Substitutions in a nanobody designed against dUTP diphosphatase

The starting design was a nanobody of 116 residues, modelled against a patch of strands and neighboring loops on dUTP diphosphatase. All structures and binding effects described here were predicted by computation, and none was measured in a laboratory.

Target sequence: MMKIKVKEIRPGSLPERHGDWVDLKAGLTVKYNKGDFVMIPLGVAMRLPQGYEGHLLPRSSTFKKYGVLLVNGTGIIDNAYAGNGDEWHFPVFATRDGVIRKGERIAQFRAVPVMKSVKFSLVSDLDGPNRGGFGSTGR

Starting nanobody sequence: EVQLVESGGGLVQAGGSLRLSCAASGSISDDFWMGWYRQAPGKQRVVVASISSGGLTLYSNSVKGRFTISRDNAKNTVYLQMNSLKPEDTAVYYCWLLTRRMNIYWGQGTQVTVSS

Predicted complex (target, then binder):
Amino acid sequence: MMKIKVKEIRPGSLPERHGDWVDLKAGLTVKYNKGDFVMIPLGVAMRLPQGYEGHLLPRSSTFKKYGVLLVNGTGIIDNAYAGNGDEWHFPVFATRDGVIRKGERIAQFRAVPVMKSVKFSLVSDLDGPNRGGFGSTGR
Amino acid sequence: EVQLVESGGGLVQAGGSLRLSCAASGSISDDFWMGWYRQAPGKQRVVVASISSGGLTLYSNSVKGRFTISRDNAKNTVYLQMNSLKPEDTAVYYCWLLTRRMNIYWGQGTQVTVSS
């Protein structure tokens, strides 16, 4: 079992495990207009286990319900971003006017092991056949 | 870590102009956003303007056409040129920096007061 230390910065913001991901909540009500860039606080600071980082994504319903897009696609929360004042945020671009109310589950995350050091070995040939893909012509 | 130092706030008459600056120092990656939020007395902190490292700018509706955000990447500094100031623009203006790794840093704020 992985243990994650959590500080509830804003009342009612404790994360909720739902299936394979952990849901995160808006820490306060945020009203926005089309074209806004807003950083929605998630009401918590967390310390992930050593060797882990956080991967933050919208929930599948987030765009449909709120019309907001997470900037840069995926949020990477460094292991060191774990002090009492290091509140997690959900920075979004608003595609239309809207409101996200305190307590609504707008994001989700996983704790993921940081990648080990990588060296690339340049080759002219990868051993093995192609898996194939789109179309069956000539593969 | 990252430290943000704002300057340029003050008292100005309605219709006047101010230019805010925010210098970032410390361990900063190249790919980050900077911008400004403001907080009027008794109100929630709200977005004013933002700028990406690539120069994409976004403005709240209340300041479009009056405020211009710009940045000098070599100095890790963002500027907010505020023209045609209104009493409604009175607030503490907070500089912020969002790293690619979702670390958010805030300045301590600079007071802007617009008298009628």
């Amino acid at each position: 079992m992985m243990k994650i230390k959590v500080k509830e910065i804003r009342p009612g913001s404790l994360p909720e495990r739902h299936g394979d991901w952990v849901d995160l909540k808006a820490g306060l009500t945020v009203k926005y207009n089309k074209g806004d860039f807003v950083m929605i606080p998630l009401g918590v600071a967390m310390r992930l286990p050593q060797g882990y980082e956080g991967h933050l994504l919208p929930r599948s319903s987030t765009f449909k319900k709120y019309g907001v897009l997470l900037v840069n696609g995926t949020g990477i929360i460094d292991n060191a971003y774990a002090g009492n004042g290091d509140e997690w945020h959900f920075p979004v671009f608003a595609t239309r006017d809207g409101v996200i109310r305190k307590g609504e589950r707008i994001a989700q995350f996983r704790a993921v092991p940081v990648m080990k050091s990588v060296k690339f070995s340049l080759v002219s040939d990868l051993d093995g056949p192609n898996r194939g893909g789109f179309g069956s012509t000539g593969r | 870590e990252v430290q943000l130092v704002e300057s340029g706030g003050g008292l100005v008459q309605a219709g006047g102009s101010l230019r805010l600056s925010c210098a970032a120092s410390g361990s900063i990656s190249d790919d980050f956003w900077m911008g400004w939020y403001r907080q009027a007395p008794g109100k929630q902190r709200v977005v004013v303007a933002s700028i990406s490292s690539g120069g994409l700018t976004l403005y709240s509706n209340s300041v479009k056409g009056r405020f211009t955000i710009s940045r000098d990447n070599a100095k890790n500094t963002v500027y907010l040129q505020m023209n045609s100031l209104k009493p409604e623009d009175t607030a503490v203006y907070y500089c912020w920096l969002l790293t690619r790794r979702m670390n958010i840093y805030w300045g301590q704020g600079t007071q802007v007061t617009v008298s009628s």

Residues are numbered sequentially along each chain, without an antibody numbering scheme. The nanobody's W33 in CDR1, S50 and L58 in CDR2, and W96 in CDR3 gathered around target F37. Its W96, I104 and W106 lay against target M39. Elsewhere in CDR3, L98 met target P91, M102 spread over target L70, G75, I76, I77 and P91, and N103 rested on target Y81, while R101 formed salt bridges with target E53 and D78. The framework also took part, with V47 touching target V38, and Y37 and Q44 hydrogen bonding to the target backbone at M39 and T29, respectively. Each step made a substitution in the running best, which at first was this design.

The first step, W96→F in CDR3, was predicted to diminish binding. Phenylalanine still touched target F37 and M39, and binder W106 gained a contact with target H89, but the hydrogen bond from binder Y37 to the backbone of target M39 disappeared. The smaller ring may have let the surfaces settle differently, at the expense of that bond. Tryptophan stayed.

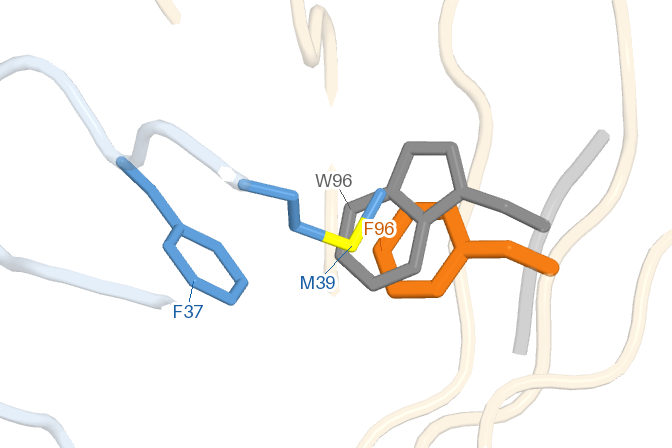
Binder W96→F is shown with target F37 and M39, the old side chain in gray, the new one in orange and the target residues in blue. These views use one predicted model apiece and draw its polar contacts as dashes; the discussion ignores those that don't recur across predictions.

With L98→N, also in CDR3, computed binding went down sharply. Leucine had rested against target P91, whereas the asparagine variant could not be placed reliably on the target and was dropped. The two side chains are similar in size, so a likely cost was putting a polar amide against a nonpolar ring.

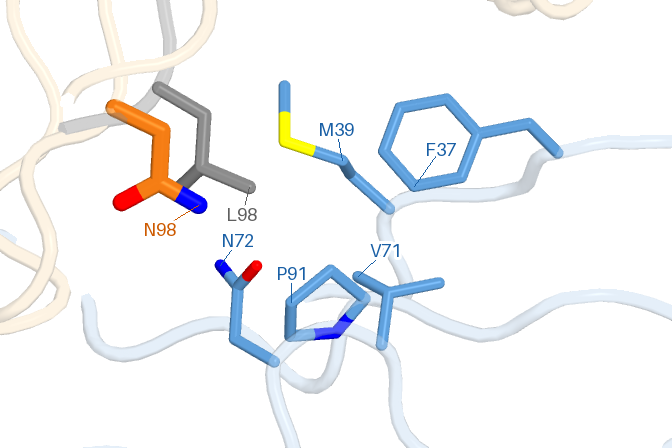
Binder L98→N is shown with target F37, M39, V71, N72 and P91.

S50→L in CDR2 made the nanobody much less likely to bind, by the model. Serine had sat against target F37, and with leucine no dependable binding arrangement emerged. Although leucine often suits an aromatic neighbor, binder W33, L58 and W96 already surrounded this ring and may have left it little room. The starting design remained the running best.

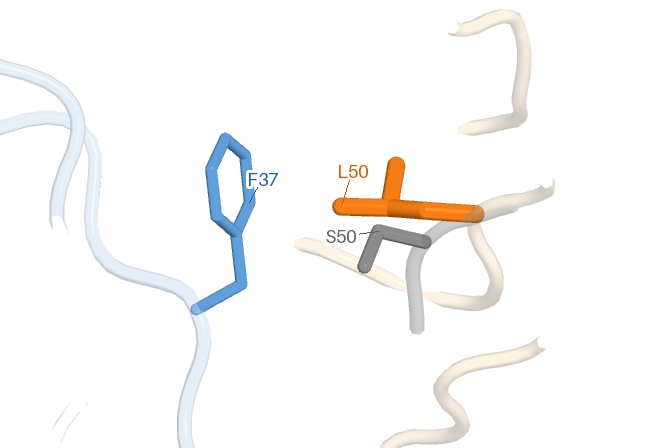
Binder S50→L is shown beside target F37.

Next, N103→D in CDR3 was computed to be strongly unfavorable and was set aside. Asparagine had leaned on target Y81, but the aspartate variant had no well-defined position on the target. This substitution preserves shape while adding a negative charge, so repulsion from nearby target D78 is a plausible cause.

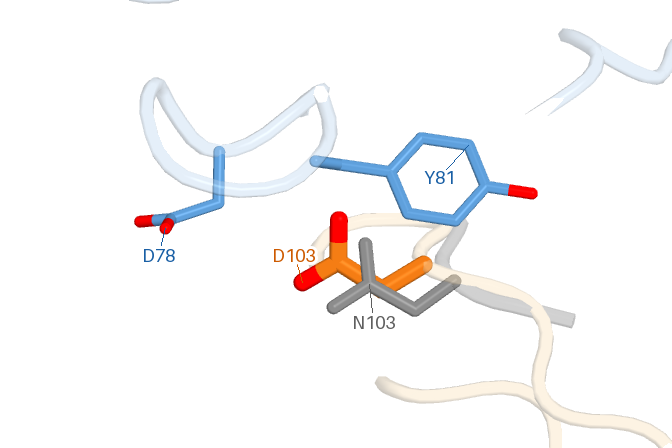
Binder N103→D is shown with target D78 and Y81.

F32→N in CDR1 was predicted to boost binding. Neither phenylalanine nor asparagine made a consistent contact with the target, so the contacts do not explain the gain. An indirect effect on the loop carrying binder W33 is possible, though unproven. The design with N32 became the running best.

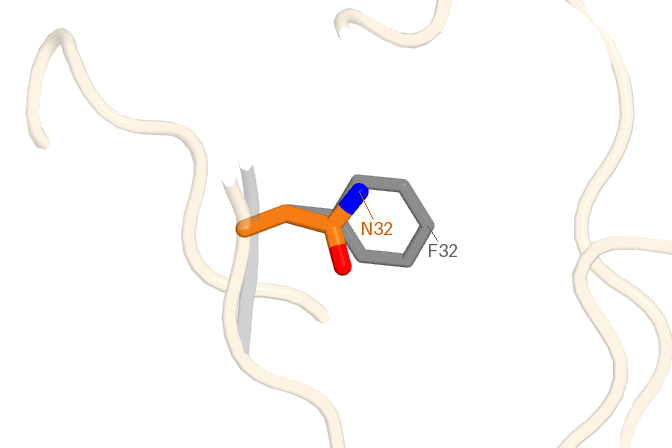
Binder F32→N is shown, with no target residue close enough to be drawn.

S50→N in CDR2 left computed binding about the same. Asparagine kept the contact with target F37 and added a hydrogen bond to that residue's backbone. A new hydrogen bond need not bring a net gain, since both partners must give up bonds to water, and that trade may have evened out here. Serine was retained.

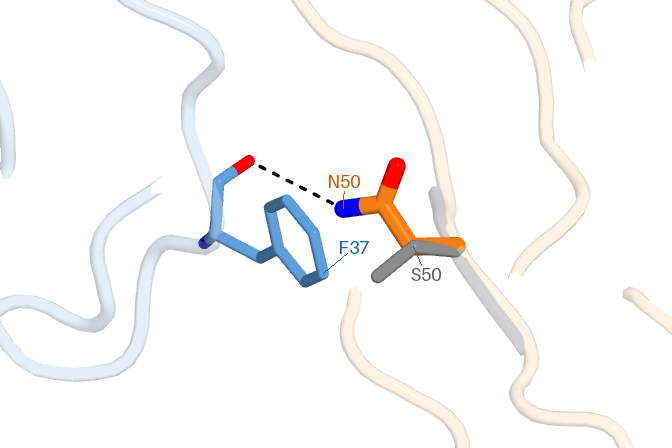
Binder S50→N is shown beside target F37.

The L98→G variant was predicted to bind far more weakly and was not kept. Glycine removed the CDR3 side chain that had met target P91, and the model found no convincing fit for the complex. Lost nonpolar contact and a more flexible backbone could both have contributed.

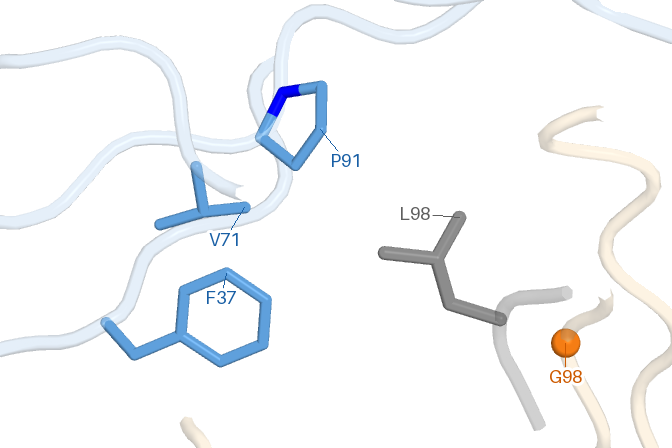
Binder L98→G is shown with target F37, V71 and P91.

With I104→V in CDR3, computed binding went up. Valine, one carbon smaller, preserved the contacts with target M39 and H89. Its backbone also made a hydrogen bond to target Y81, one seen in the starting design but absent from the running best, while binder Y37 stopped packing against target M39. The shorter side chain may have let the backbone sit more comfortably. V104 was carried forward alongside N32.

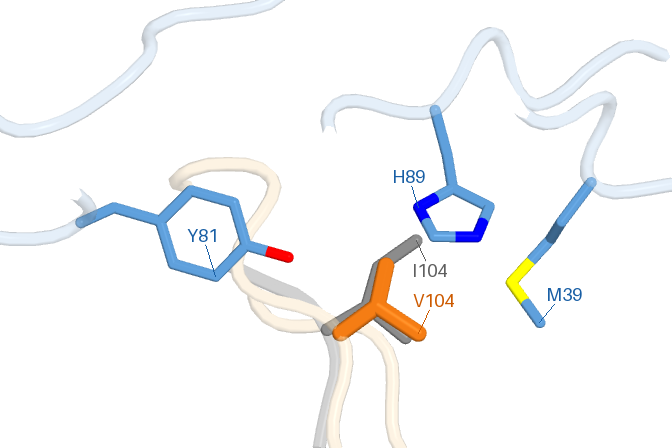
Binder I104→V is shown with target M39, Y81 and H89.

L98→S in CDR3 was predicted to diminish binding greatly. In the running best, leucine touched both target M39 and P91, whereas serine held no lasting contact. The losses spread along the loop: binder R101 came away from target I76, binder M102 from target I77, and binder V104 lost its backbone hydrogen bond to target Y81. This suggests that leucine, which was retained, helped to position its neighbors.

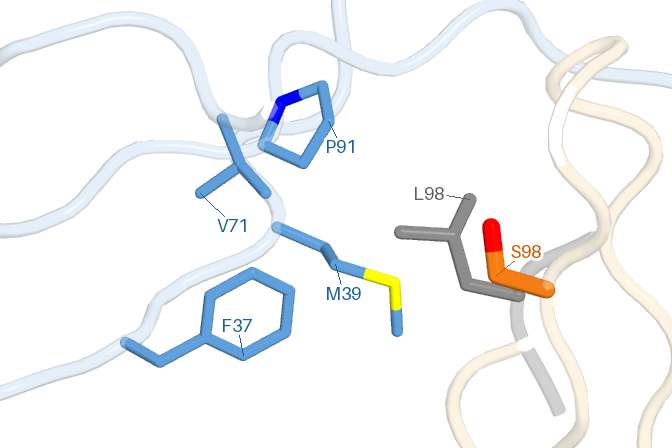
Binder L98→S is shown with target F37, M39, V71 and P91.

R100→F in CDR3 was computed to be roughly neutral. Neither side chain engaged the target steadily, which probably explains why exchanging a positive charge for an aromatic ring mattered so little. A residue can lie in a binding loop without being part of the interface. The running best kept arginine.

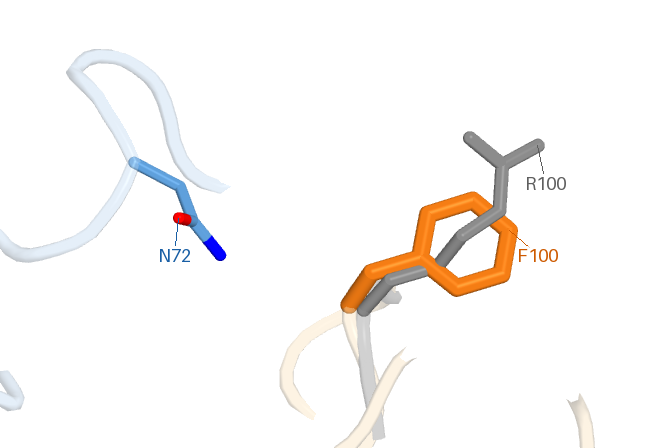
Binder R100→F is shown with target N72.

After S50→D in CDR2, computed binding fell steeply, and the substitution was discarded. Serine had touched target F37, but with aspartate the nanobody's placement became uncertain. Since the similarly shaped asparagine had been tolerated, the likely problem was the cost of burying a negative charge beside the aromatic ring.

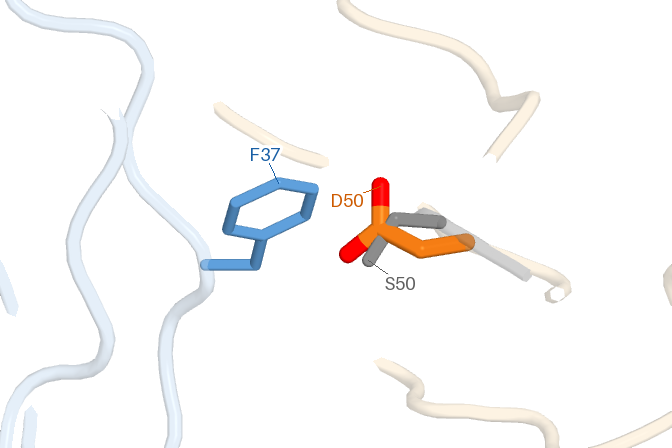
Binder S50→D is shown beside target F37.

The nanobody with L58→I in CDR2 was predicted to bind about as tightly as the running best. Isoleucine maintained leucine's contacts with target F37 and F93 and also reached target D36. Either hydrophobic isomer seemed able to cover these rings, and the extra contact brought no evident benefit. Leucine stayed.

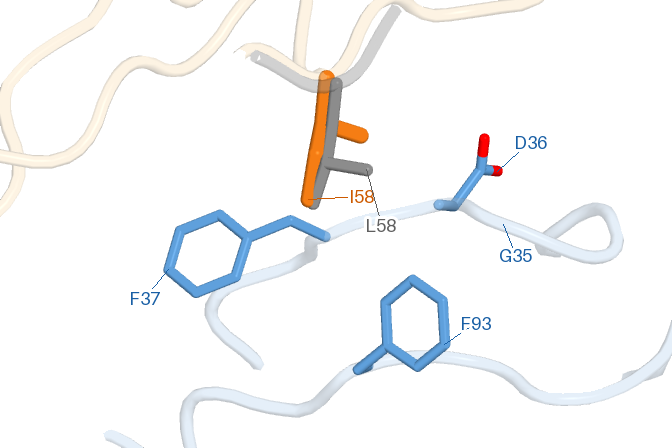
Binder L58→I is shown with target G35, D36, F37 and F93.

R101→Y in CDR3 left the design about as likely to bind, by the model. Tyrosine kept the contact with target I76 but gave up the salt bridges to target E53 and D78, along with the packing against D78. Those charge pairs may have contributed little overall, as often happens when water competes for them. The substitution was not adopted.

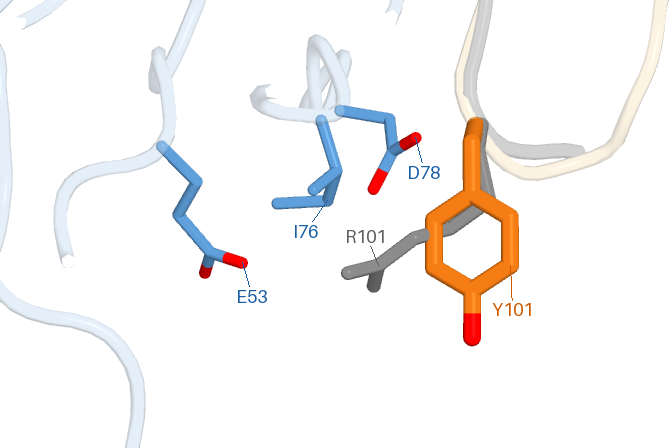
Binder R101→Y is shown with target E53, I76 and D78.

L98→V in CDR3 was computed to be highly unfavorable. Valine still touched target M39 but no longer reached target P91, and a new hydrogen bond from binder N103 to target D78 did not make up the difference. Hydrophobic character alone was apparently insufficient, and the site seemed to need leucine's length and shape too. L98 remained.

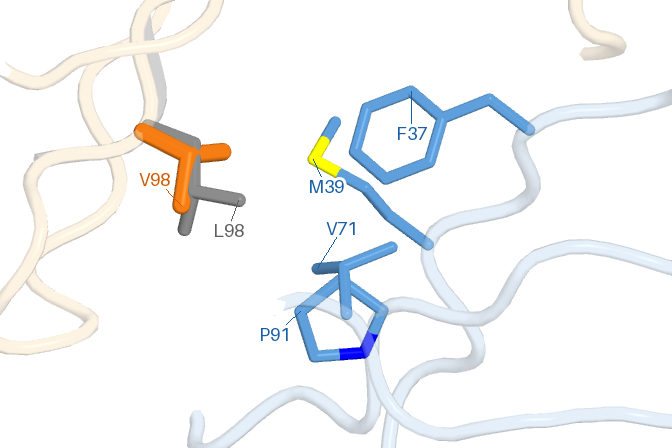
Binder L98→V is shown with target F37, M39, V71 and P91.

Computed binding was essentially unchanged by I28→V in CDR1. Neither residue had a persistent contact with the target, consistent with a mild change away from the interface. Binder Q44 lost its packing against target L28 at no apparent cost. The running best kept isoleucine.

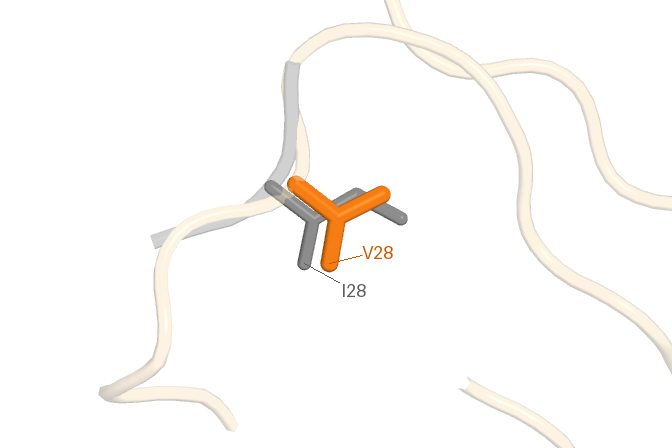
Binder I28→V is shown, with no target residue near enough to appear.

With V104→M in CDR3, the nanobody was predicted to bind much more weakly. Valine had fitted against target M39 and H89 with its backbone bonded to target Y81, whereas methionine yielded no trustworthy bound structure. Taken with the earlier result for isoleucine, this suggests a tight space suited to a short, branched side chain. Valine was kept.

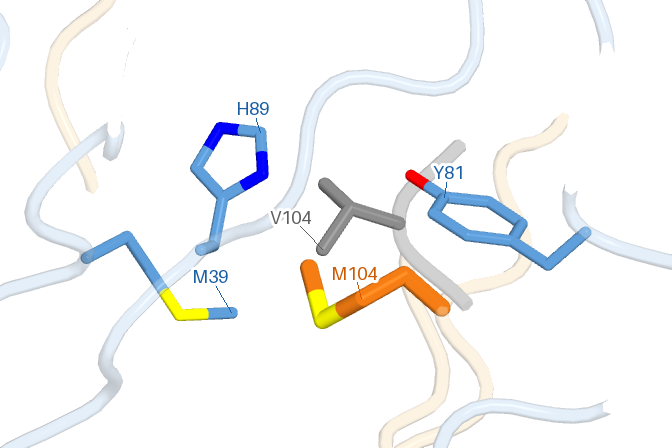
Binder V104→M is shown with target M39, Y81 and H89.

S50→G in CDR2 was predicted to diminish binding severely. The side chain that had met target F37 was gone, and the model could not settle on a bound arrangement. Smallness was thus not enough. Serine, which stayed, may have filled a small gap or steadied the backbone in a way glycine could not.

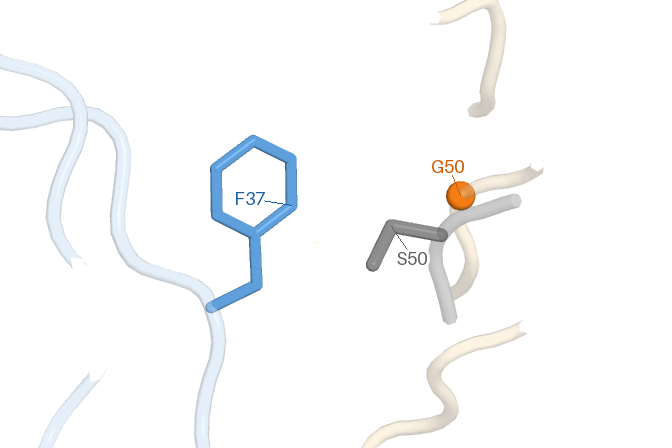
Binder S50→G is shown beside target F37.

N103→A in CDR3 was computed to be favorable. Alanine lay against target Y81 just as asparagine had, so the contacts alone do not account for the gain. A methyl group may have supplied that packing without the cost of stripping water from a polar group, a reading that also fits the poor result with aspartate. A103 joined the running best.

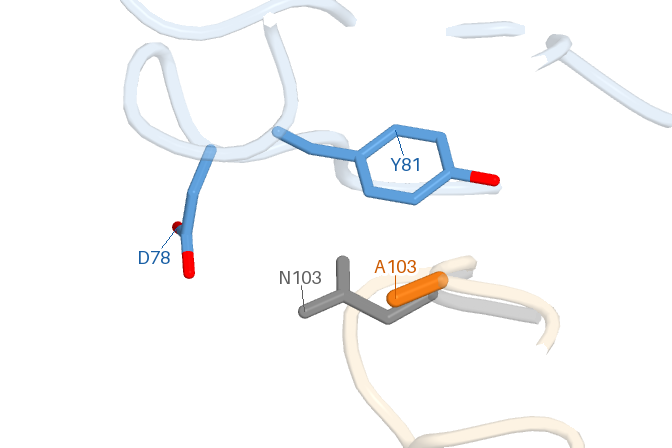
Binder N103→A is shown with target D78 and Y81.

The best design overall carried F32→N + I104→V + N103→A. It was predicted to bind far more tightly than the starting nanobody, and its interface was modelled with confidence.

Final nanobody sequence: EVQLVESGGGLVQAGGSLRLSCAASGSISDDNWMGWYRQAPGKQRVVVASISSGGLTLYSNSVKGRFTISRDNAKNTVYLQMNSLKPEDTAVYYCWLLTRRMAVYWGQGTQVTVSS

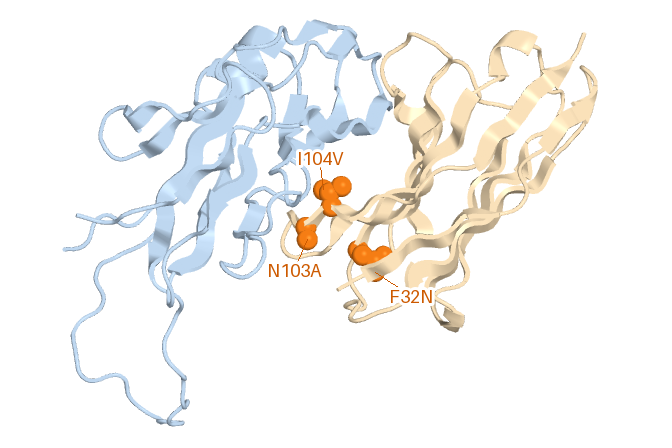
The whole final complex is shown with the target in pale blue, the binder in pale orange and the side chains from F32→N + I104→V + N103→A as orange spheres.

Against this target, the predictions favor a largely nonpolar surface fitted closely over target F37, M39 and P91. In the best design, binder W33, S50, L58 and W96 enclosed F37, binder W96, L98, V104 and W106 covered M39, and binder L98 and M102 met P91, while framework Y37 and Q44 bonded to the target backbone. Among the binder side chains tried, the predictions favor tryptophan at 96, leucine at 98, alanine at 103 and valine at 104. Position 50 suits a compact, uncharged polar residue such as serine or asparagine, and 58 accepts leucine or isoleucine. Asparagine is preferred to phenylalanine at 32 for reasons that remain unclear, while 28, 100 and 101 each tolerated the alternative tested.

The changes to avoid in the binder, by the model, are a shorter or polar side chain at 98, a negative charge at 50 or 103, leucine or glycine at 50, a long side chain such as methionine at 104 and, less severely, a smaller ring at 96.